# Minibinder variants against Vibrio 2-amino-4-hydroxy-6-hydroxymethyldihydropteridine diphosphokinase

Target sequence: MTKVYIGVGSNIEPRKHIELAIGALHEIGQNIRLSTIYECPAVGFDGDAFYNLVVEMETSQSLEEFVHQLRDIELQWGRERDCEKLQSRTVDLDIILFGQQVSKQSPELPRSDIYKYGFVIEPLRELCAELRVPNDGRTIDQIWSELSYPEHLSEIKLWFNHPSN

Starting binder, the first baseline: SHEEFLGRVFREGDADAADRVRAYVEERGIRLSPERRARFERLLENVREDYQRGGPSSRPIRFARSYLLQLLASQ

Predicted structure:
């Protein structure tokens, strides 16, 4: 079993699509833990508030197999929008860490978003603050404390039930 | 409008999107507080890096577009 951290986000009917995504993740893995769900500042006319969380889970799948499973989940709800590079999905499922694997691309692991976005590192820190990031050596908490991030985040109360594994 | 401009720049997916946004802000004389300016510049650098990684990521780019709109619209 490999422990995996997945960034989950949506700004199109985010309450609906996050709940659906979490349900789908329960079907493909075990021992699921959710971070707090964070709301980011709202988009003007073309979207709802941007909601983000991190999911910790365990999988017996290889990295390649797991990437395909996440892609399938994303595509399940993407049919309502054009599949353009910038706006093809109603929910995004991005692998942040896959055990201790390091990969330069497809997917990039560790995901460089750890160093860039509060909506990634804040929820990740809730789940694994003391985890040492592969190919870096610092813990998640150390990275969080050493960097500044461009956004303000607001916590939101969980609005749905999910099984704990 | 800011929304129309940001929508166009990010839809086109140019590697120079960050530079175009910076030029737009200067051209329009948009003033940002020091704190907002720092966030704006950090976000533009992240956008530039994300395009340089080679693969598009819809979530970081959609986030950047939305946050930039908020930063600009609150002025």
């Amino acid at each position: 079993m490999t422990k995996v951290y997945i960034g989950v986000g949506s700004n199109i009917e985010p309450r609906k699509h996050i709940e659906l995504a979490i349900g789908a993740l329960h079907e493909i893995g075990q021992n699921i833990r959710l971070s707090t769900i964070y709301e980011c500042p709202a988009v003007g006319f073309d979207g709802d508030a941007f909601y983000n969380l991190v999911v910790e889970m365990e999988t017996s799948q290889s990295l390649e197999e797991f990437v395909h499973q996440l892609r399938d989940i994303e595509l399940q709800w993407g049919r309502e929008r054009d599949c353009e590079k910038l706006q093809s999905r109603t929910v995004d499922l991005d692998i942040i860490l896959f055990g201790q694997q390091v990969s330069k691309q497809s997917p990039e692991l560790p995901r460089s978003d750890i160093y860039k976005y509060g909506f990634v590192i804040e929820p990740l820190r809730e789940l694994c603050a003391e985890l040492r990031v592969p190919n870096d050596g610092r813990t998640i908490d150390q990275i969080w404390s050493e960097l500044s991030y461009p956004e303000h985040l607001s916590e939101i109360k969980l609005w749905f039930n999910h099984p704990s594994n | 409008s800011h929304e129309e401009f940001l929508g166009r720049v990010f839809r086109e997916g140019d590697a120079d999107a960050a530079d175009r946004v910076r030029a737009y802000v200067e051209e329009r004389g948009i003033r940002l507080s020091p704190e907002r300016r720092a966030r704006f510049e950090r976000l533009l650098e992240n956008v530039r890096e994300d395009y340089q990684r080679g693969g598009p990521s819809s979530r970081p780019i959609r986030f950047a577009r939305s946050y930039l709109l908020q930063l600009l619209a609150s002025q």

All structures here are modelled, and each effect on binding is a prediction drawn from the modelled interface, not a measurement.

1. R53->H, in binder helix 3, is predicted to be neutral. The arginine forms salt bridges with target E108 and D113 and a hydrogen bond to S112, while histidine makes no lasting contact. Arginine also lies near the target's positive R111 and K116, so repulsion may offset its attractions.

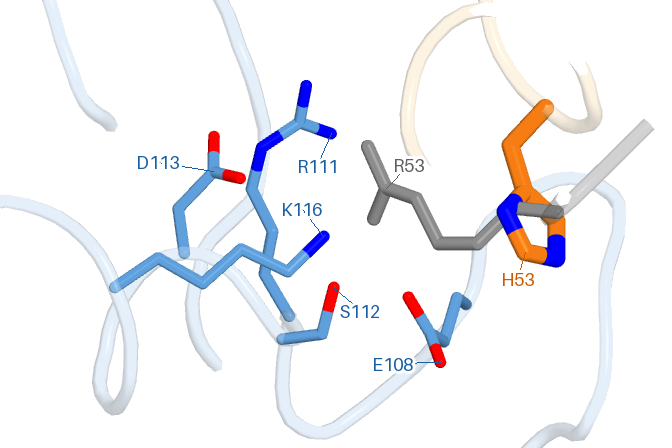
R53->H near target E108, R111, S112, D113 and K116, with the old side chain gray, the new one orange and target residues blue. Throughout, dashed lines are the polar contacts of just the one model drawn; the text follows the consensus of the predictions, so the two can differ.

2. With D50->Y, in helix 3, predicted affinity falls. Although close to the like charge of target D113, the aspartate pairs with K116 and hydrogen bonds to Y117. The mutant cannot be placed reliably on the target, so the lost charge pair and added bulk are only likely causes.

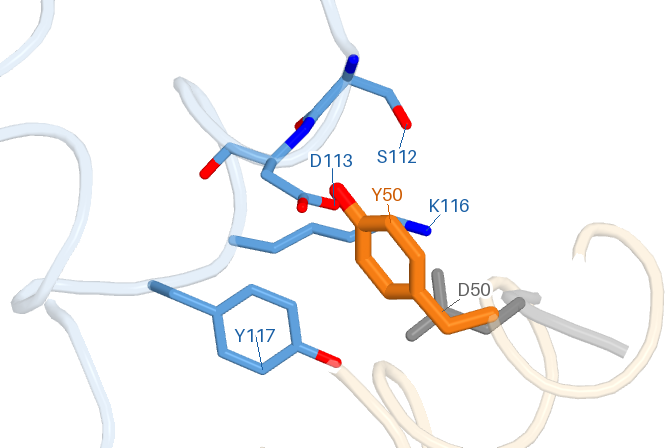
D50->Y, overlaid on the baseline pose, with target S112, D113, K116 and Y117.

3. The calculation disfavors F63->R, in helix 4. The phenylalanine sits among target C40, F50, Y117, F119 and E151, and no dependable binding mode emerges with arginine. This largely aromatic pocket is probably a poor place to bury a charge.

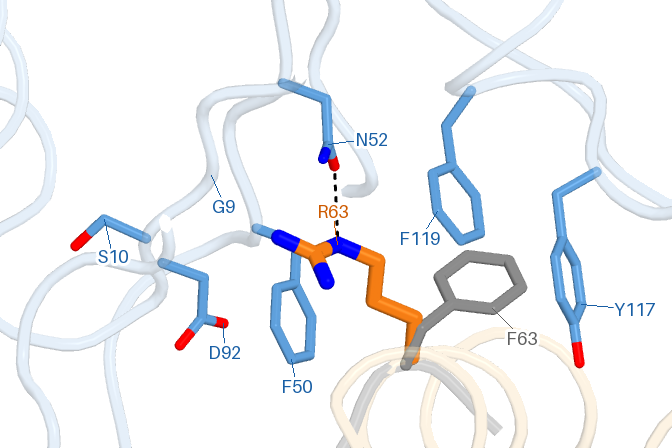
F63->R amid target residues including F50, D92, Y117 and F119.

4. F63->Y leaves predicted affinity about level. Tyrosine keeps the contacts with target C40, F119 and E151 but not those with F50 and Y117, and binder R42 gains packing against target S148. Set beside the arginine mutant, this suggests that an uncharged aromatic ring suits the site. The baseline keeps F63.

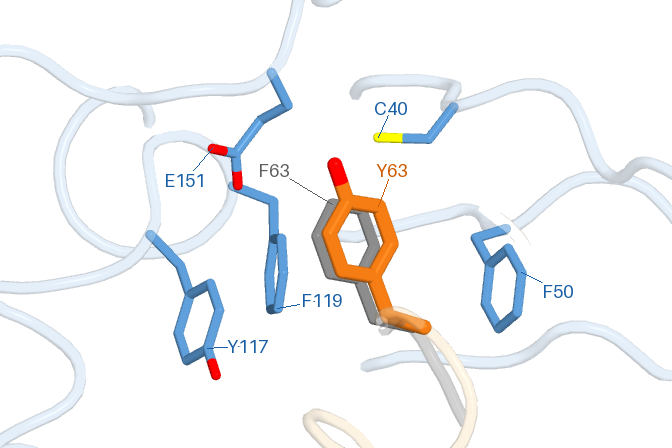
F63->Y with target C40, F50, Y117, F119 and E151.

5. I61->A, in helix 4, is predicted to be neutral. Neither side chain touches the target consistently, which may explain the tolerance. Binder A64 picks up a contact with target Y117, to no evident advantage.

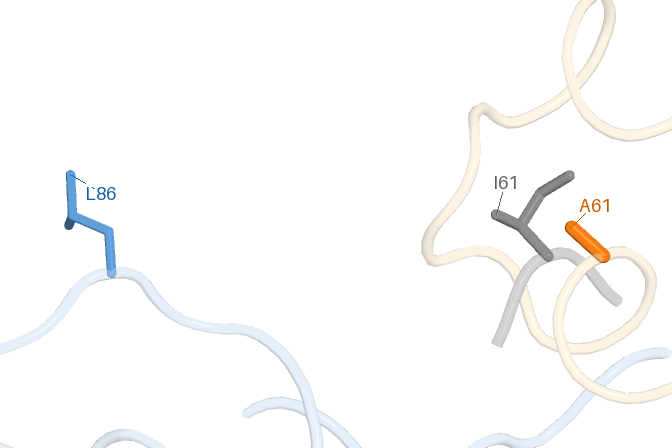
I61->A with target L86.

6. N46->I, in helix 3, brings a predicted loss. The asparagine lies against target K116 and Y117 and hydrogen bonds to the K116 backbone. Isoleucine's branched, nonpolar side chain cannot make that bond and may fit poorly, though the mutant's placement is too uncertain to tell.

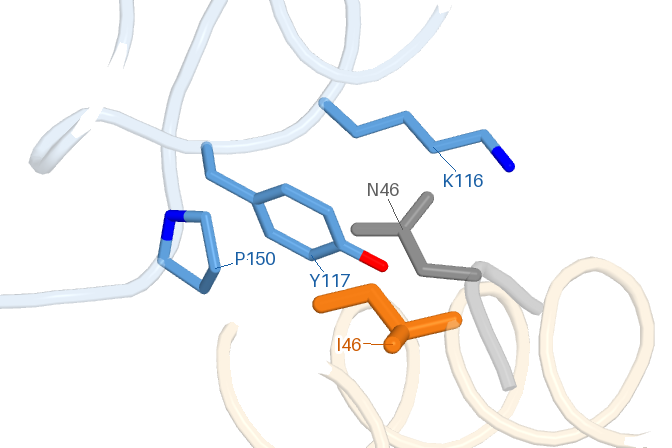
N46->I beside target K116, Y117 and P150.

7. Y67->N, in helix 4, makes little difference to predicted affinity. Packing against target P41, P150 and E151 disappears, as does a hydrogen bond to the P150 backbone, and binder F63 leaves target Y117. New contacts may compensate: binder S57 and S66 hydrogen bond to the backbones of target Q87 and V43, respectively, and binder R59 forms a salt bridge with target D92.

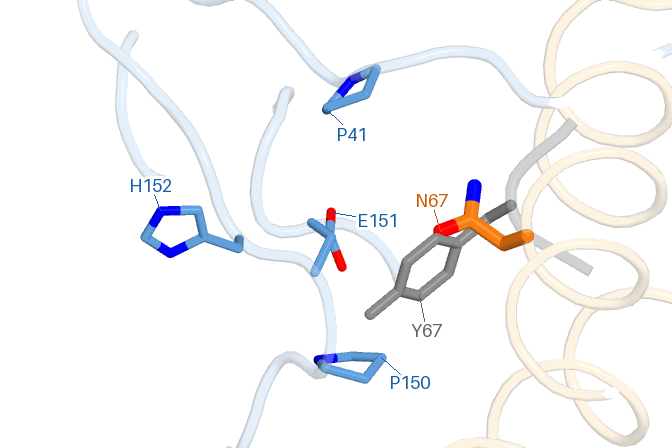
Y67->N with target P41, P150, E151 and H152.

8. P60->W, in helix 4, is predicted to be deleterious. Proline rests against target Y117, whereas the tryptophan mutant has no well-defined position on the target. The space there is probably too tight for so large a ring.

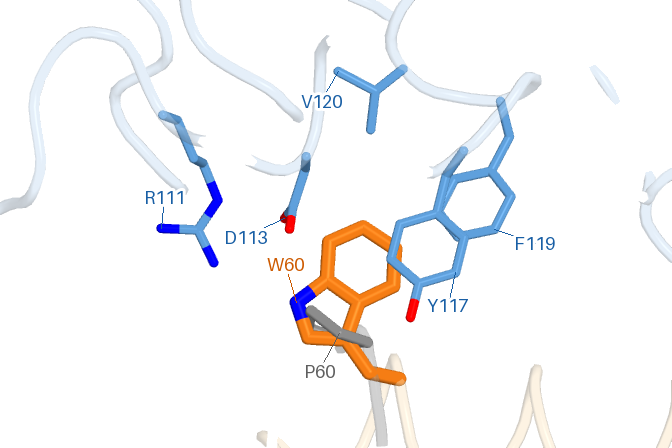
P60->W with target R111, D113, Y117, F119 and V120.

9. R53->N is neither favored nor disfavored by the calculation. Like histidine, asparagine gives up the links to target E108, S112 and D113 and forms no stable ones of its own. Together the two mutants suggest that these salt bridges contribute little on balance.

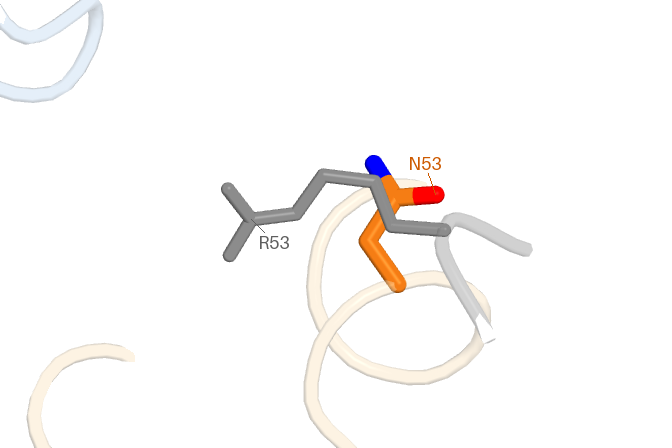
R53->N, with the old binder overlaid on the new pose and no target residue near enough to draw.

10. Predicted affinity holds steady with E3->L, in helix 1. Glutamate packs against target F45, and leucine keeps that contact while also reaching G44. The extra nonpolar contact appears to add little.

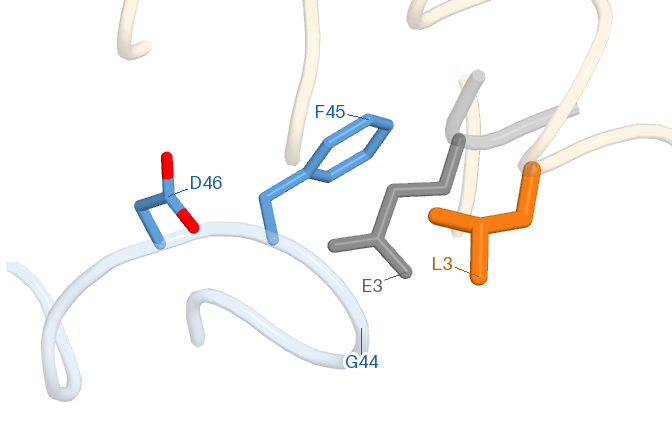
E3->L next to target G44, F45 and D46.

11. E35->L, in helix 3, yields no clear predicted gain or loss. Neither residue engages the target in a sustained way, so the charge here probably matters little to the interface. The starting design is still the baseline.

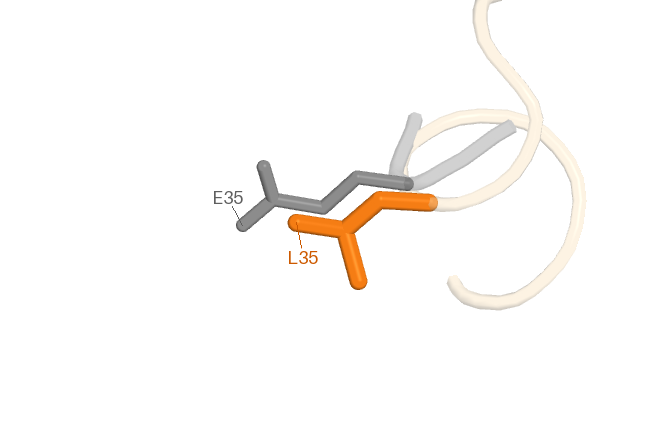
E35->L, with the old binder superposed on the new pose and no target residue in drawing range.

12. R62->L, in helix 4, gives a large predicted gain and becomes the baseline. Arginine hydrogen bonds to target N11 and pairs with D92, whereas leucine packs against N11, D48 and F50. Target D92 now takes a backbone hydrogen bond from binder S58 and a salt bridge, in place of packing, from binder R59, which also reaches target N52. Binder N46 and F63 lose contact with target Y117 and C40, respectively. A compact nonpolar side chain seems to suit the F50 ring, though the rearrangement around D92 may also contribute.

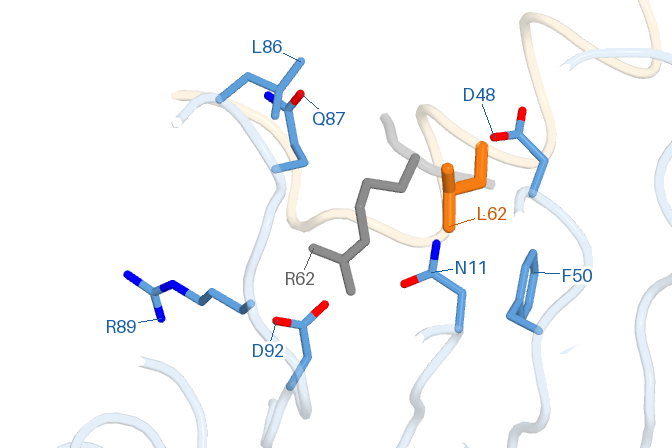
R62->L among target residues including N11, D48, F50 and D92.

13. With R59->M, in helix 4, predicted affinity rises, and the replacement joins L62 in the baseline. Arginine's salt bridges to target D92 and D94 are lost, along with its contacts to N52. Methionine keeps the packing against target G9, F50 and F119, adds S10, and hydrogen bonds to D92 through its own backbone. A plausible reading is that stripping water from a charge beside these rings costs more than the salt bridges repay.

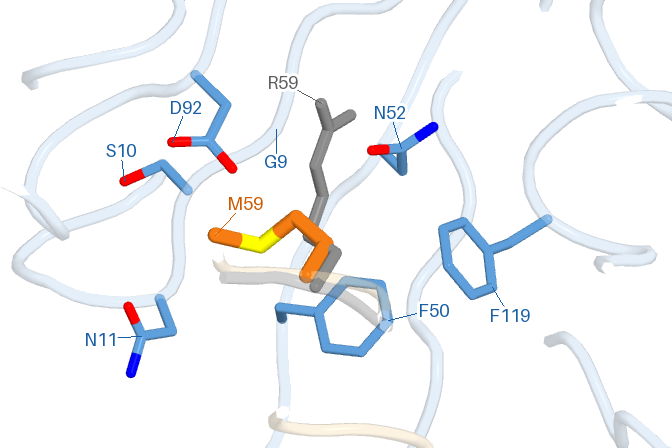
R59->M with target G9, S10, N11, F50, N52, D92 and F119.

14. N46->K causes a large predicted loss. In this baseline the asparagine simply packs against target K116, and the lysine mutant gives no trustworthy complex to inspect. Repulsion between the two lysines is possible, but since uncharged isoleucine is also disfavored, the broader preference may be for a short, neutral, polar side chain.

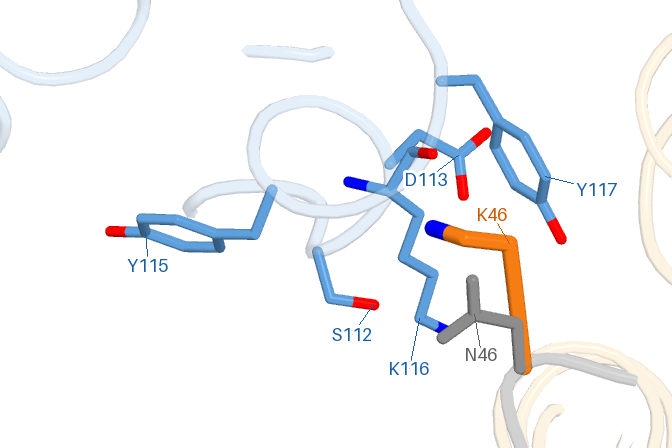
N46->K, overlaid on the baseline pose, with target S112, D113, Y115, K116 and Y117.

15. R65->Q, in helix 4, is disfavored by the calculation. Glutamine still lies against target F45 but lacks arginine's salt bridge to D48, and binder E3 loses its hydrogen bond to the target F45 backbone. The positive charge probably helps hold the binder against this target loop.

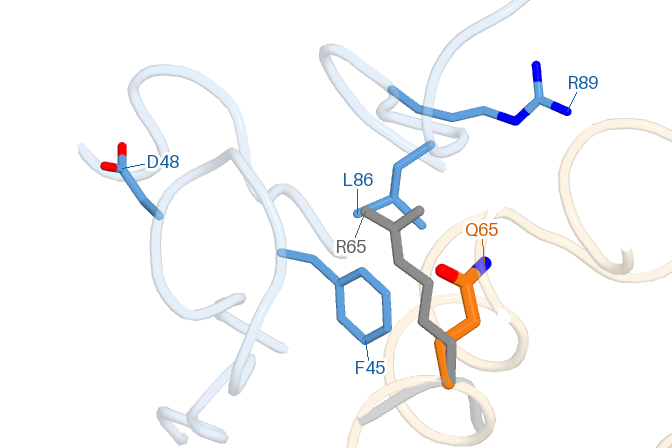
R65->Q with target F45, D48, L86 and R89.

16. P60->A is predicted to be beneficial and is carried into the baseline. Proline here touches target Y117 and F119, while alanine touches only Y117, and binder S57 loses a hydrogen bond to target D94. The contacts do not explain the result. Alanine's small size and preference for helices may help, which would agree with the predicted loss for tryptophan.

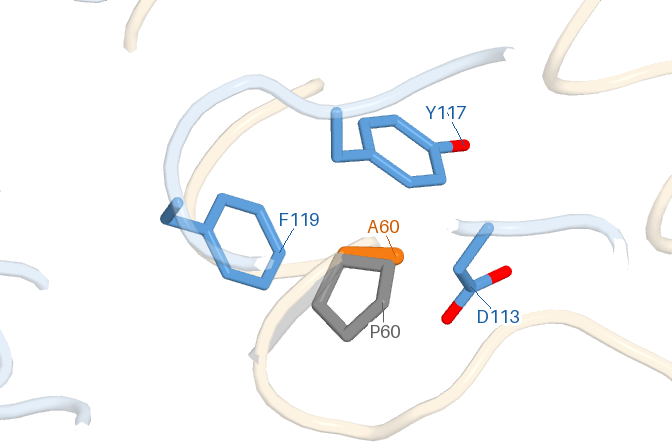
P60->A beside target D113, Y117 and F119.

17. Predicted affinity falls with E3->F, so the baseline keeps E3. Glutamate packs against target F45 and hydrogen bonds to its backbone, while phenylalanine reaches only G44. Binder M59 gains a contact with target N11, but binder L62 and R65 both lose target D48, and binder L69 loses target F45. The ring may unsettle the fit along this loop. The neutral leucine replacement is smaller and was made on a baseline where E3 had no such hydrogen bond to lose.

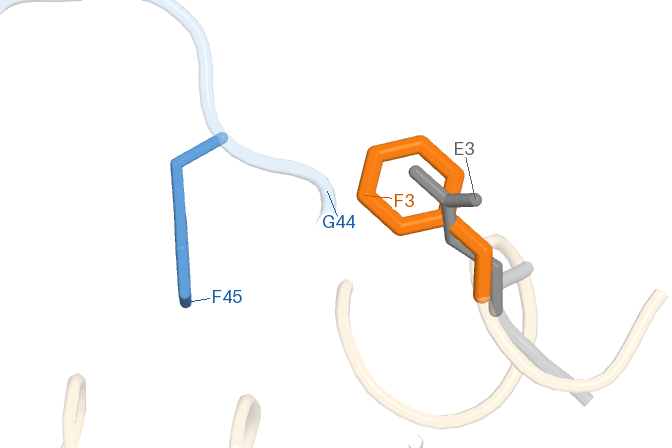
E3->F with target G44 and F45.

The best design overall combines R62->L, R59->M and P60->A, for a large predicted gain over the start and a confidently modelled interface.

Final binder sequence: SHEEFLGRVFREGDADAADRVRAYVEERGIRLSPERRARFERLLENVREDYQRGGPSSMAILFARSYLLQLLASQ

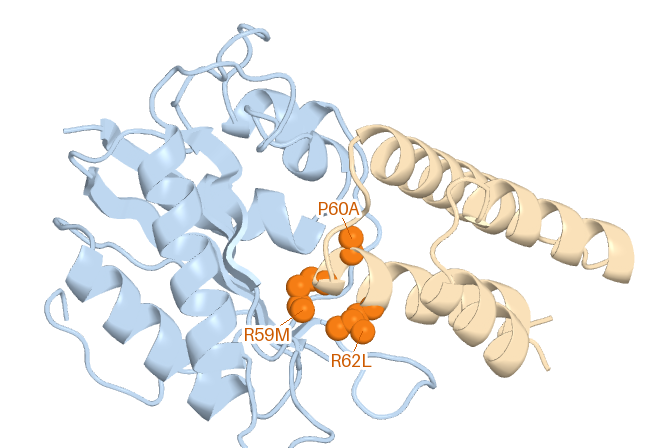
The whole final complex, with the target pale blue, the binder pale orange and side chains that differ from the start as orange spheres.

Against this target, the predictions favor a nonpolar face on binder helix 4, set against target F50, Y117 and F119. Methionine at binder position 59 and leucine at 62 are preferred to arginine, even though arginine forms salt bridges from both. Position 63 suits an aromatic ring, either phenylalanine or tyrosine, and position 60 suits a small residue such as alanine.

Around that core, the predictions favor particular polar residues. In helix 3, the short, neutral N46 and the acidic D50 face target K116, with D50 also hydrogen bonding to target Y117. Along the target's F45 loop, binder R65 supplies a positive partner for target D48, and binder E3 hydrogen bonds to the loop backbone. Binder positions 35, 53, 61 and 67 tolerate the replacements tried on the starting design. The changes to avoid, by these calculations, are positive charge at binder positions 46, 59, 62 and 63, bulky rings at 3, 50 and 60, a branched nonpolar residue at 46, and removal of the charge at 65.